Side chain by side chain: a minibinder for a DUF4442 protein

The binder in this series covers a surface made mostly of beta strands, with a few adjoining loops, on the DUF4442 domain-containing protein from Aquisalimonas. Arginines and acidic residues lie there among small patches of nonpolar side chains. The binder has 67 residues and meets this surface with two helices. All structures and binding effects described here are computed, and none has been checked by experiment.

Target sequence: MTTARELQDLLHRQIPLSAAMGLTVQALDGRSLTLRAPLAANHNHAGTMFAGSQHALASLAGWGLLRAWADDNDWSAELVLAHADIRYLRPAPGDLEATATLDDEQRARLQEARETNGAARLELRMDLVADCQVCSRFTGLFAARGTASGD

Starting binder: MTLYEQRDVVKAKVDKANDRITELGNKKRKGKETDADKAEFARLDVESSPLIKELKAIIRALAAARQ

Here is the predicted structure of the unmutated complex.
Amino acid sequence: MTTARELQDLLHRQIPLSAAMGLTVQALDGRSLTLRAPLAANHNHAGTMFAGSQHALASLAGWGLLRAWADDNDWSAELVLAHADIRYLRPAPGDLEATATLDDEQRARLQEARETNGAARLELRMDLVADCQVCSRFTGLFAARGTASGD
Amino acid sequence: MTLYEQRDVVKAKVDKANDRITELGNKKRKGKETDADKAEFARLDVESSPLIKELKAIIRALAAARQ
Repeated sequence: MTTARELQDLLHRQIPLSAAMGLTVQALDGRSLTLRAPLAANHNHAGTMFAGSQHALASLAGWGLLRAWADDNDWSAELVLAHADIRYLRPAPGDLEATATLDDEQRARLQEARETNGAARLELRMDLVADCQVCSRFTGLFAARGTASGD
Repeated sequence: MTLYEQRDVVKAKVDKANDRITELGNKKRKGKETDADKAEFARLDVESSPLIKELKAIIRALAAARQ
């Protein structure tokens, strides 16, 4: 089972921007991943969270959750974000968290894709939260596709 | 009810509140926000904050139980 620290190290190694942003794994289980971005490394000119960092945070929460799921299930899969929509509802005045979650239907689709070495497309919706208030909302269409052994 | 089921129940409540907050934000952006809309937005913030806190706690508990 992938640990929070193992996933954090993987993200920083494979996606160096995540290290520059100071992203940390706050919670990880078989169905959800919470990432946090510190304000200090990601502020805009007005002192709130840079919009680009919010998009990156949510994108990486979705990618990281699917990567951890694939690793935990011994599945070699290509993971991509095919489409994303983000809506900024209010300035984010502090550290920001995004939680990606798999529901039962999404987990069933991932299991079928793994068993057939096929593909799953999943719409992941995330609220980005500071101080227990939603600051932005992200929807991403993620694709996981089985690769040839050793890819 | 399992912790996963509890998370799903609380998440549904959070999603409902945030969907409405998003609708109000769209109305504001179109220049159609009323005083009643401002009041509803503020009420939703007060009501949703404890639900968001509860959801965060359940997610942390699920992560801790995995270890």

In each round, a script makes one or two substitutions in the parent sequence, meaning the best design so far, and the variant is compared with that parent.

Round 1 tests D19Y in the binder's first helix, where the aspartate forms salt bridges with target R125 and R137. The substitution is predicted to destabilize the complex severely, and the model finds no reliable placement for the binder. Tyrosine removes the negative charge and adds a bulky ring, probably a poor exchange beside these arginines.

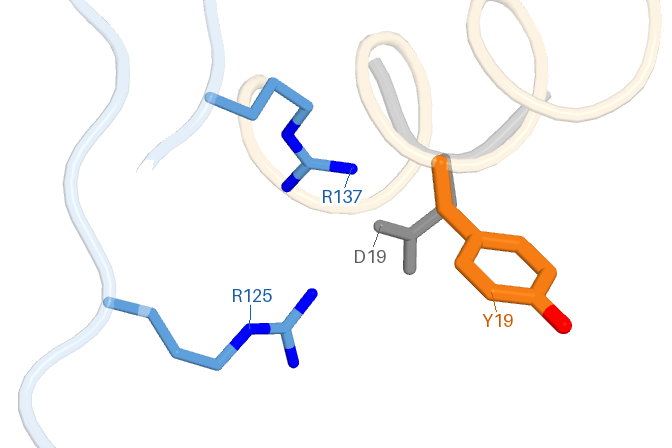
D19Y overlaid on the parent's pose near target R125 and R137, with the old side chain in gray, the new one in orange and target residues in blue. The close-ups each come from a single predicted structure, whose polar contacts are dashed; the discussion ignores those that don't recur across predictions.

Near the start of the same helix, binder Y4 rests against target R31. Round 2 makes it an aspartate, Y4D. By the model, this variant is far less likely to bind, and its position on the target is uncertain. An acid might seem a natural partner for arginine, but the broad face of the ring may matter more here than charge.

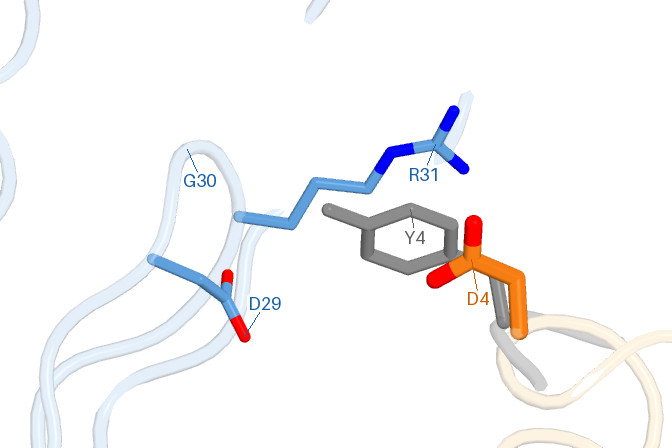
Y4D overlaid on the parent's pose, beside target D29, G30 and R31.

Round 3 introduces N18W. This first-helix asparagine hydrogen bonds to target D127 and fits against both D127 and V134. Tryptophan is expected to reduce affinity sharply. No convincing complex emerges, plausibly because so large a ring cannot reproduce the close polar fit of a small amide.

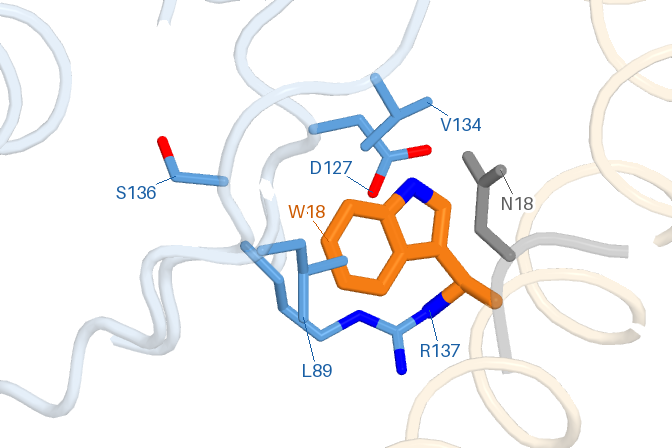
N18W with target L89, D127, V134, S136 and R137.

Round 4 combines N18Q, at that same contact with D127 and V134, with A63V in the second helix, where the alanine lies against target A27. The pair is far inferior by the score and leaves the binding mode unresolved. Both substitutions enlarge a side chain already touching the target, so crowding at either site could be responsible.

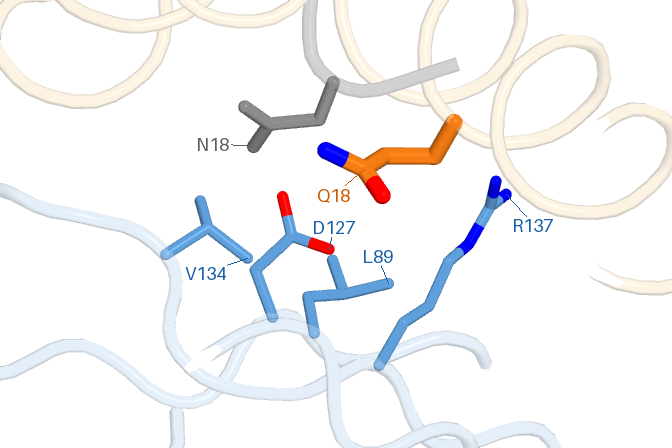
N18Q with target L89, D127, V134 and R137.

Binder I21, in the first helix, makes a nonpolar contact with target V134. In round 5 it becomes tyrosine, I21Y, a change predicted to be very harmful. The model cannot settle on a docked arrangement. A compact aliphatic side chain probably suits the valine better than a long ring with a polar tip.

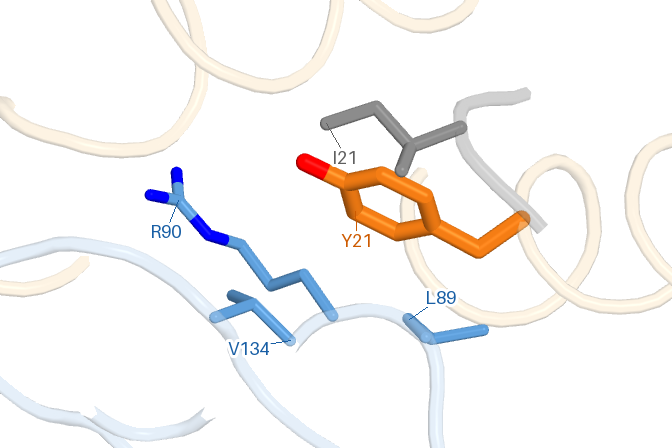
I21Y beside target L89, R90 and V134.

Round 6 tries L62P at a second-helix position that only grazes target D29. The variant is much less likely to bind, by the model, and has no dependable pose. Proline lacks the backbone NH that a helix uses for hydrogen bonding, so the damage may be to the binder's own structure.

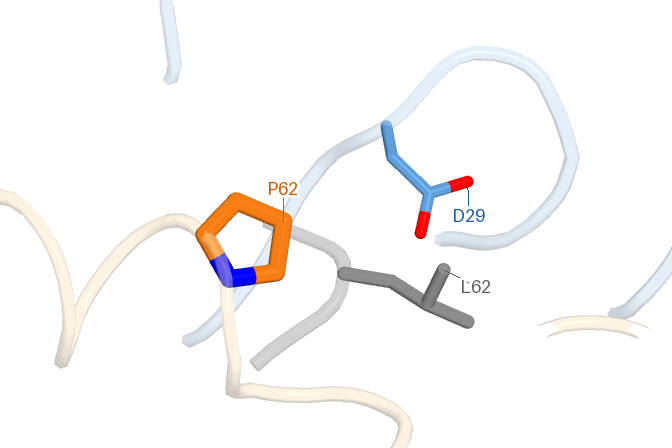
L62P overlaid on the parent's pose, near target D29.

Round 7 pairs V14R with N18Q in the first helix. Binder V14 brushes target D127, the hydrogen-bond partner of N18. Together the substitutions are predicted to destabilize the complex greatly, and no trustworthy contacts can be read. N18Q is common to this round and round 4, which casts suspicion on the longer amide, although neither round isolates it.

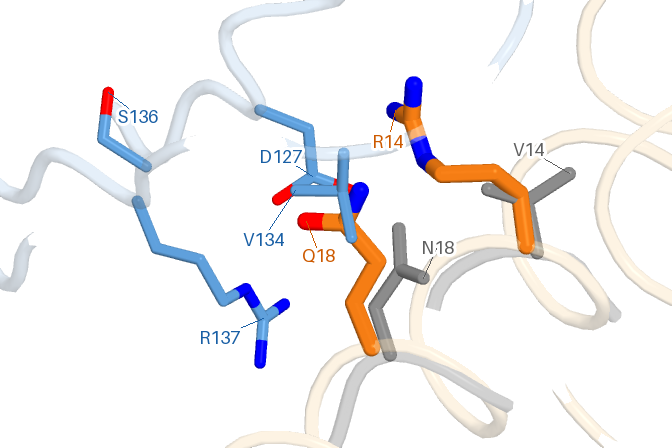
V14R and N18Q overlaid on the parent's pose, with target D127, V134, S136 and R137.

In round 8, F41G removes a second-helix ring that leans on target R90. The result is far inferior by the score, with no well-defined placement on the target. The lost contact could contribute, but glycine also favors a flexible backbone and may loosen the helix. The starting design is still the parent sequence.

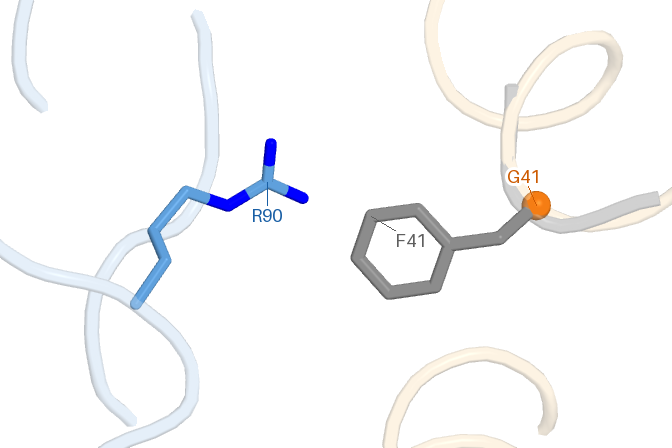
F41G overlaid on the parent's pose, next to target R90.

Round 9 makes N26E, farther along the first helix, where the asparagine has only a glancing contact with target R87. This substitution is expected to enhance affinity. The glutamate forms a salt bridge with R87, and its added reach and negative charge are the likely reasons for the gain. N26E joins the parent sequence.

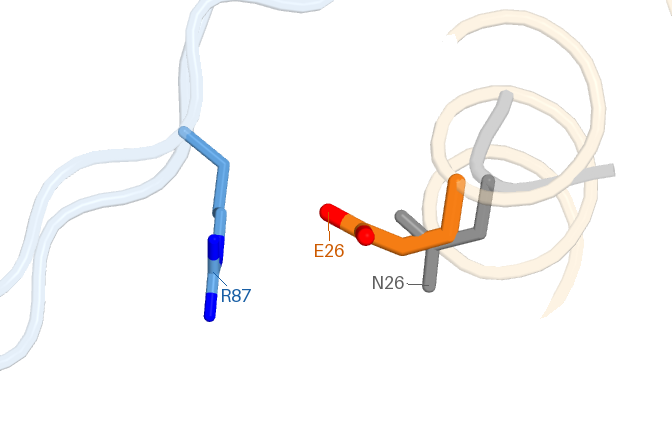
N26E beside target R87.

Round 10 changes the second helix with F41R and R60M. Binder F41 sits against target R90, while binder R60 contacts target Q26 and forms a salt bridge with E97. The combination is superior by the score, and both substitutions are carried forward. R41 makes no lasting contact with the target, and M60 only skims Q26 and A27, so the contacts do not explain the gain, and neither substitution can be credited alone. The ring at 41 does appear dispensable in this setting, which suggests that the trouble in round 8 lies with glycine itself.

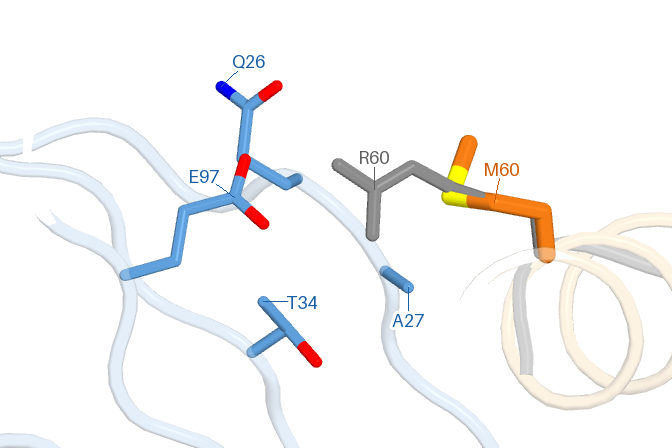
R60M with target Q26, A27, T34 and E97.

Round 11 applies Y4Q to the binder tyrosine that lies against target R31. A large reduction in affinity is expected, and the model no longer places the binder with any certainty. A neutral amide fails much as the acid does, supporting the idea that this site needs the ring's packing surface.

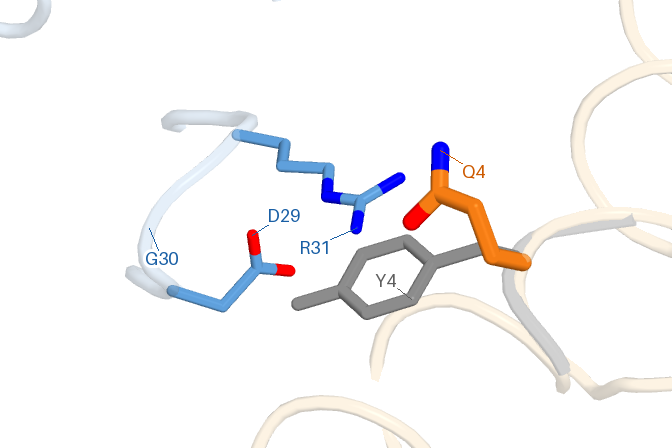
Y4Q overlaid on the parent's pose, beside target D29, G30 and R31.

Round 12 tests D19E, lengthening the binder's acidic partner for target R125 and R137 by one methylene group. The substitution is predicted to be strongly harmful, and no credible pose results. Since the charge is unchanged, the salt bridges seem to depend on exactly where the carboxylate sits.

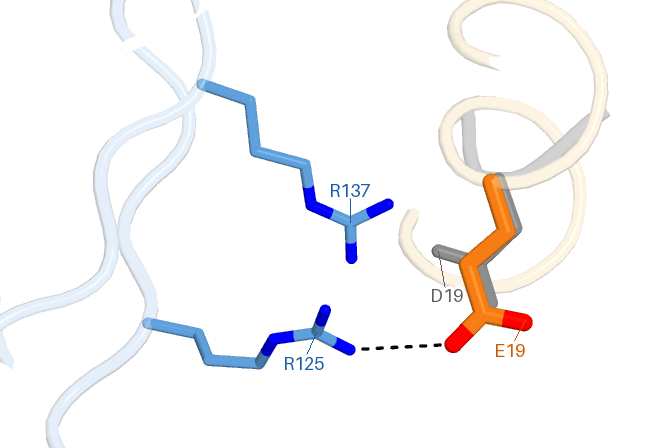
D19E with target R125 and R137.

In round 13, L62F puts an aromatic ring at the binder position that lightly touches target D29. By the model, binding becomes much less likely. F62 still hardly reaches D29, while elsewhere binder K56 comes close to the similarly charged target R36. That repulsion may contribute. Taken with L62P, the result hints that leucine helps maintain the shape of the binder.

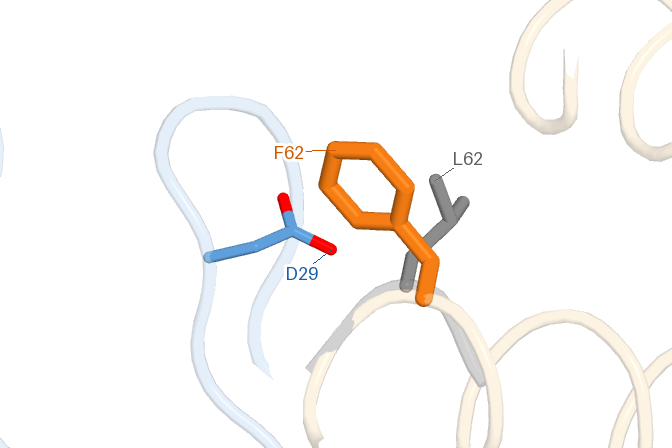
L62F near target D29.

Round 14 brings T22F to the first helix. The threonine touches target L89 and R137 and hydrogen bonds to the latter. Phenylalanine is predicted to stabilize the complex substantially. Its ring nestles among target R87, L89, V134, S136 and R137, and neighboring binder I21 gains a contact with L89. Arginines offer hydrocarbon stems and flat surfaces as well as charge, and covering these along with the leucine and valine probably more than repays the lost hydrogen bond. T22F enters the parent sequence.

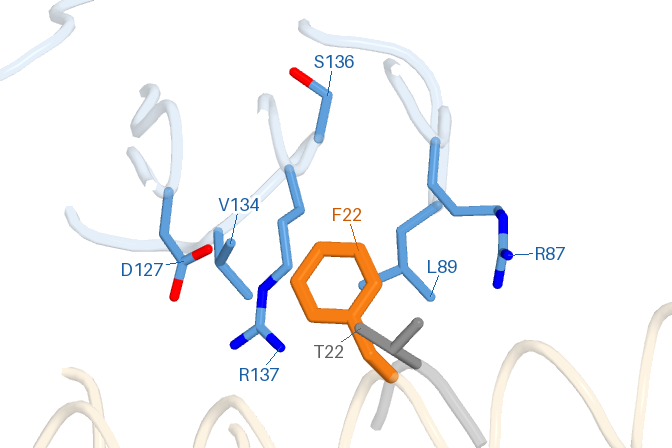
T22F among target R87, L89, D127, V134, S136 and R137.

Round 15 combines Y4E and D15W in the first helix. In the current parent, Y4 lies against target D29 and R31, and D15 sits near the like charge of target D127. The variant is far inferior by the score. W15 makes contact with target R125, but E4 keeps only a faint touch on R31. Losing the tyrosine is the likelier cause, given the other results at position 4, and the effect of D15W alone remains unknown.

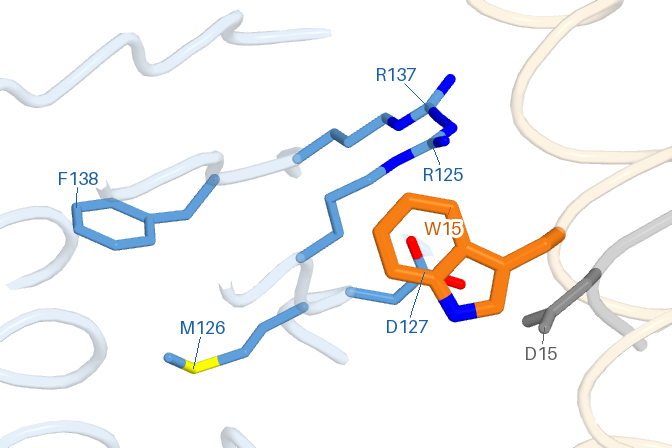
D15W with target R125, M126, D127, R137 and F138.

Round 16 makes K53R in the second helix, where the lysine rests on target C132. The exchange is predicted to be harmless but brings no clear benefit, so the parent keeps its lysine. Arginine touches the same cysteine, and either long side chain can presumably supply that contact.

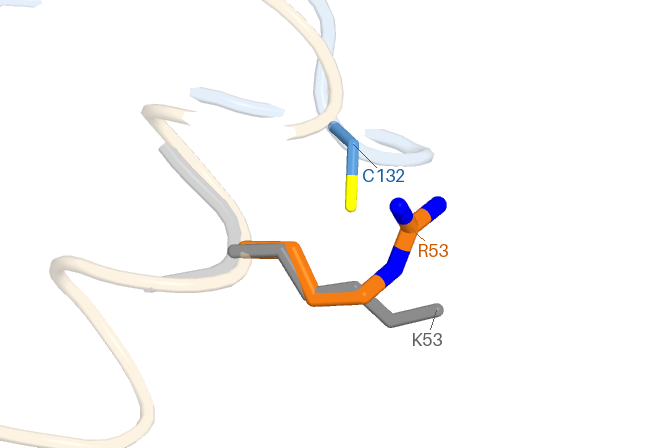
K53R next to target C132.

Round 17 tries F22Q, replacing the binder ring that lies among target R87, L89, V134, S136 and R137. This is expected to reduce affinity considerably. Glutamine still contacts R87, L89 and R137 and restores a hydrogen bond to R137, but it no longer packs against V134 or S136. Binder I21 also loses target L89, while binder I52 picks up target Q133. As with threonine, a hydrogen bond here seems to be worth less than broad nonpolar coverage.

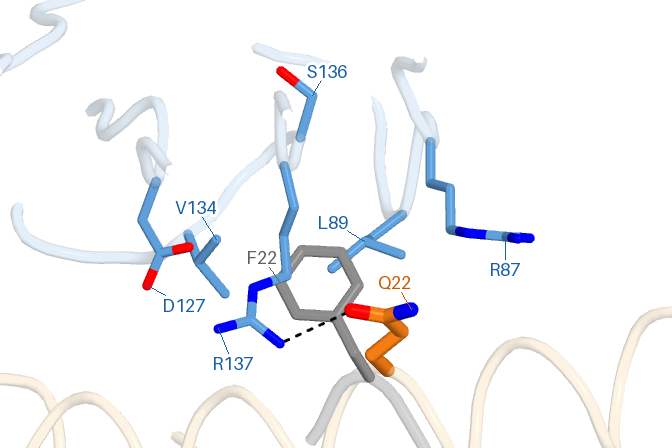
F22Q among target R87, L89, D127, V134, S136 and R137.

Round 18 pairs F22D, in that same patch, with I59S in the second helix, where the isoleucine makes marginal contact with target A27, S32, T34 and T99. The pair is predicted to destabilize the complex badly, and the model offers no firm binding geometry. Loss of the ring at 22 could account for this, although serine may also weaken the second helix, and the two effects cannot be separated.

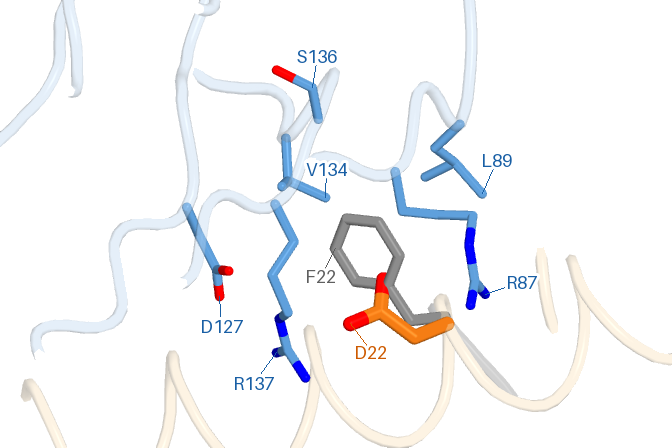
F22D overlaid on the parent's pose, with target R87, L89, D127, V134, S136 and R137.

The best design overall is the one from round 14, carrying N26E, F41R, R60M and T22F. It is far superior to the starting binder by the score, and its interface is modeled with confidence.

Final binder: MTLYEQRDVVKAKVDKANDRIFELGEKKRKGKETDADKAERARLDVESSPLIKELKAIIMALAAARQ

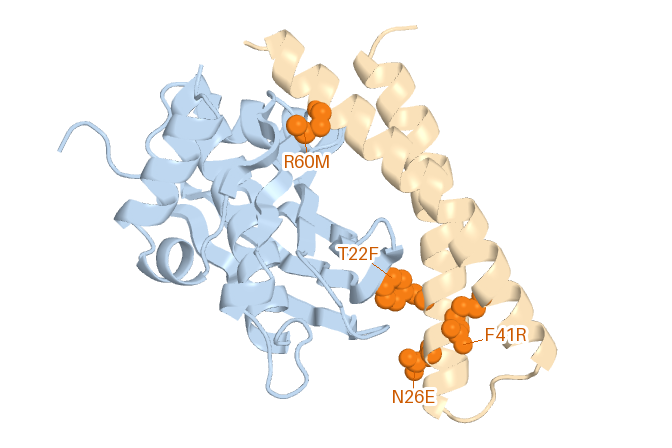
The whole final complex, with the target in pale blue, the binder in pale orange and the side chains that differ from the start as orange spheres.

The predictions favor a binder whose first helix combines nonpolar packing with precisely placed polar groups. Phenylalanine at binder position 22 and isoleucine at 21 cover the target patch around L89 and V134. Around them, aspartate at 19 pairs with target R125 and R137, glutamate at 26 reaches target R87, and asparagine at 18 hydrogen bonds to target D127. At the other end of that helix, tyrosine at 4 is preferred against target D29 and R31.

On the second helix, the modeled interface includes binder D45 paired with target R90, I52 against target V129 and C132, and R66 against target M1 and D29, though no round varies them. Binder position 53 accepts lysine or arginine, and arginine at 41 with methionine at 60 is favored as a pair, even though R41 ends up near the like charge of target R90.

The predictions argue against small or polar replacements for the rings at binder positions 4 and 22, added bulk at 18 and 21, and even a slightly longer acid at 19. They also favor keeping leucine at 62, despite its slight contact with the target, and avoiding helix-weakening residues such as glycine at 41 or proline at 62.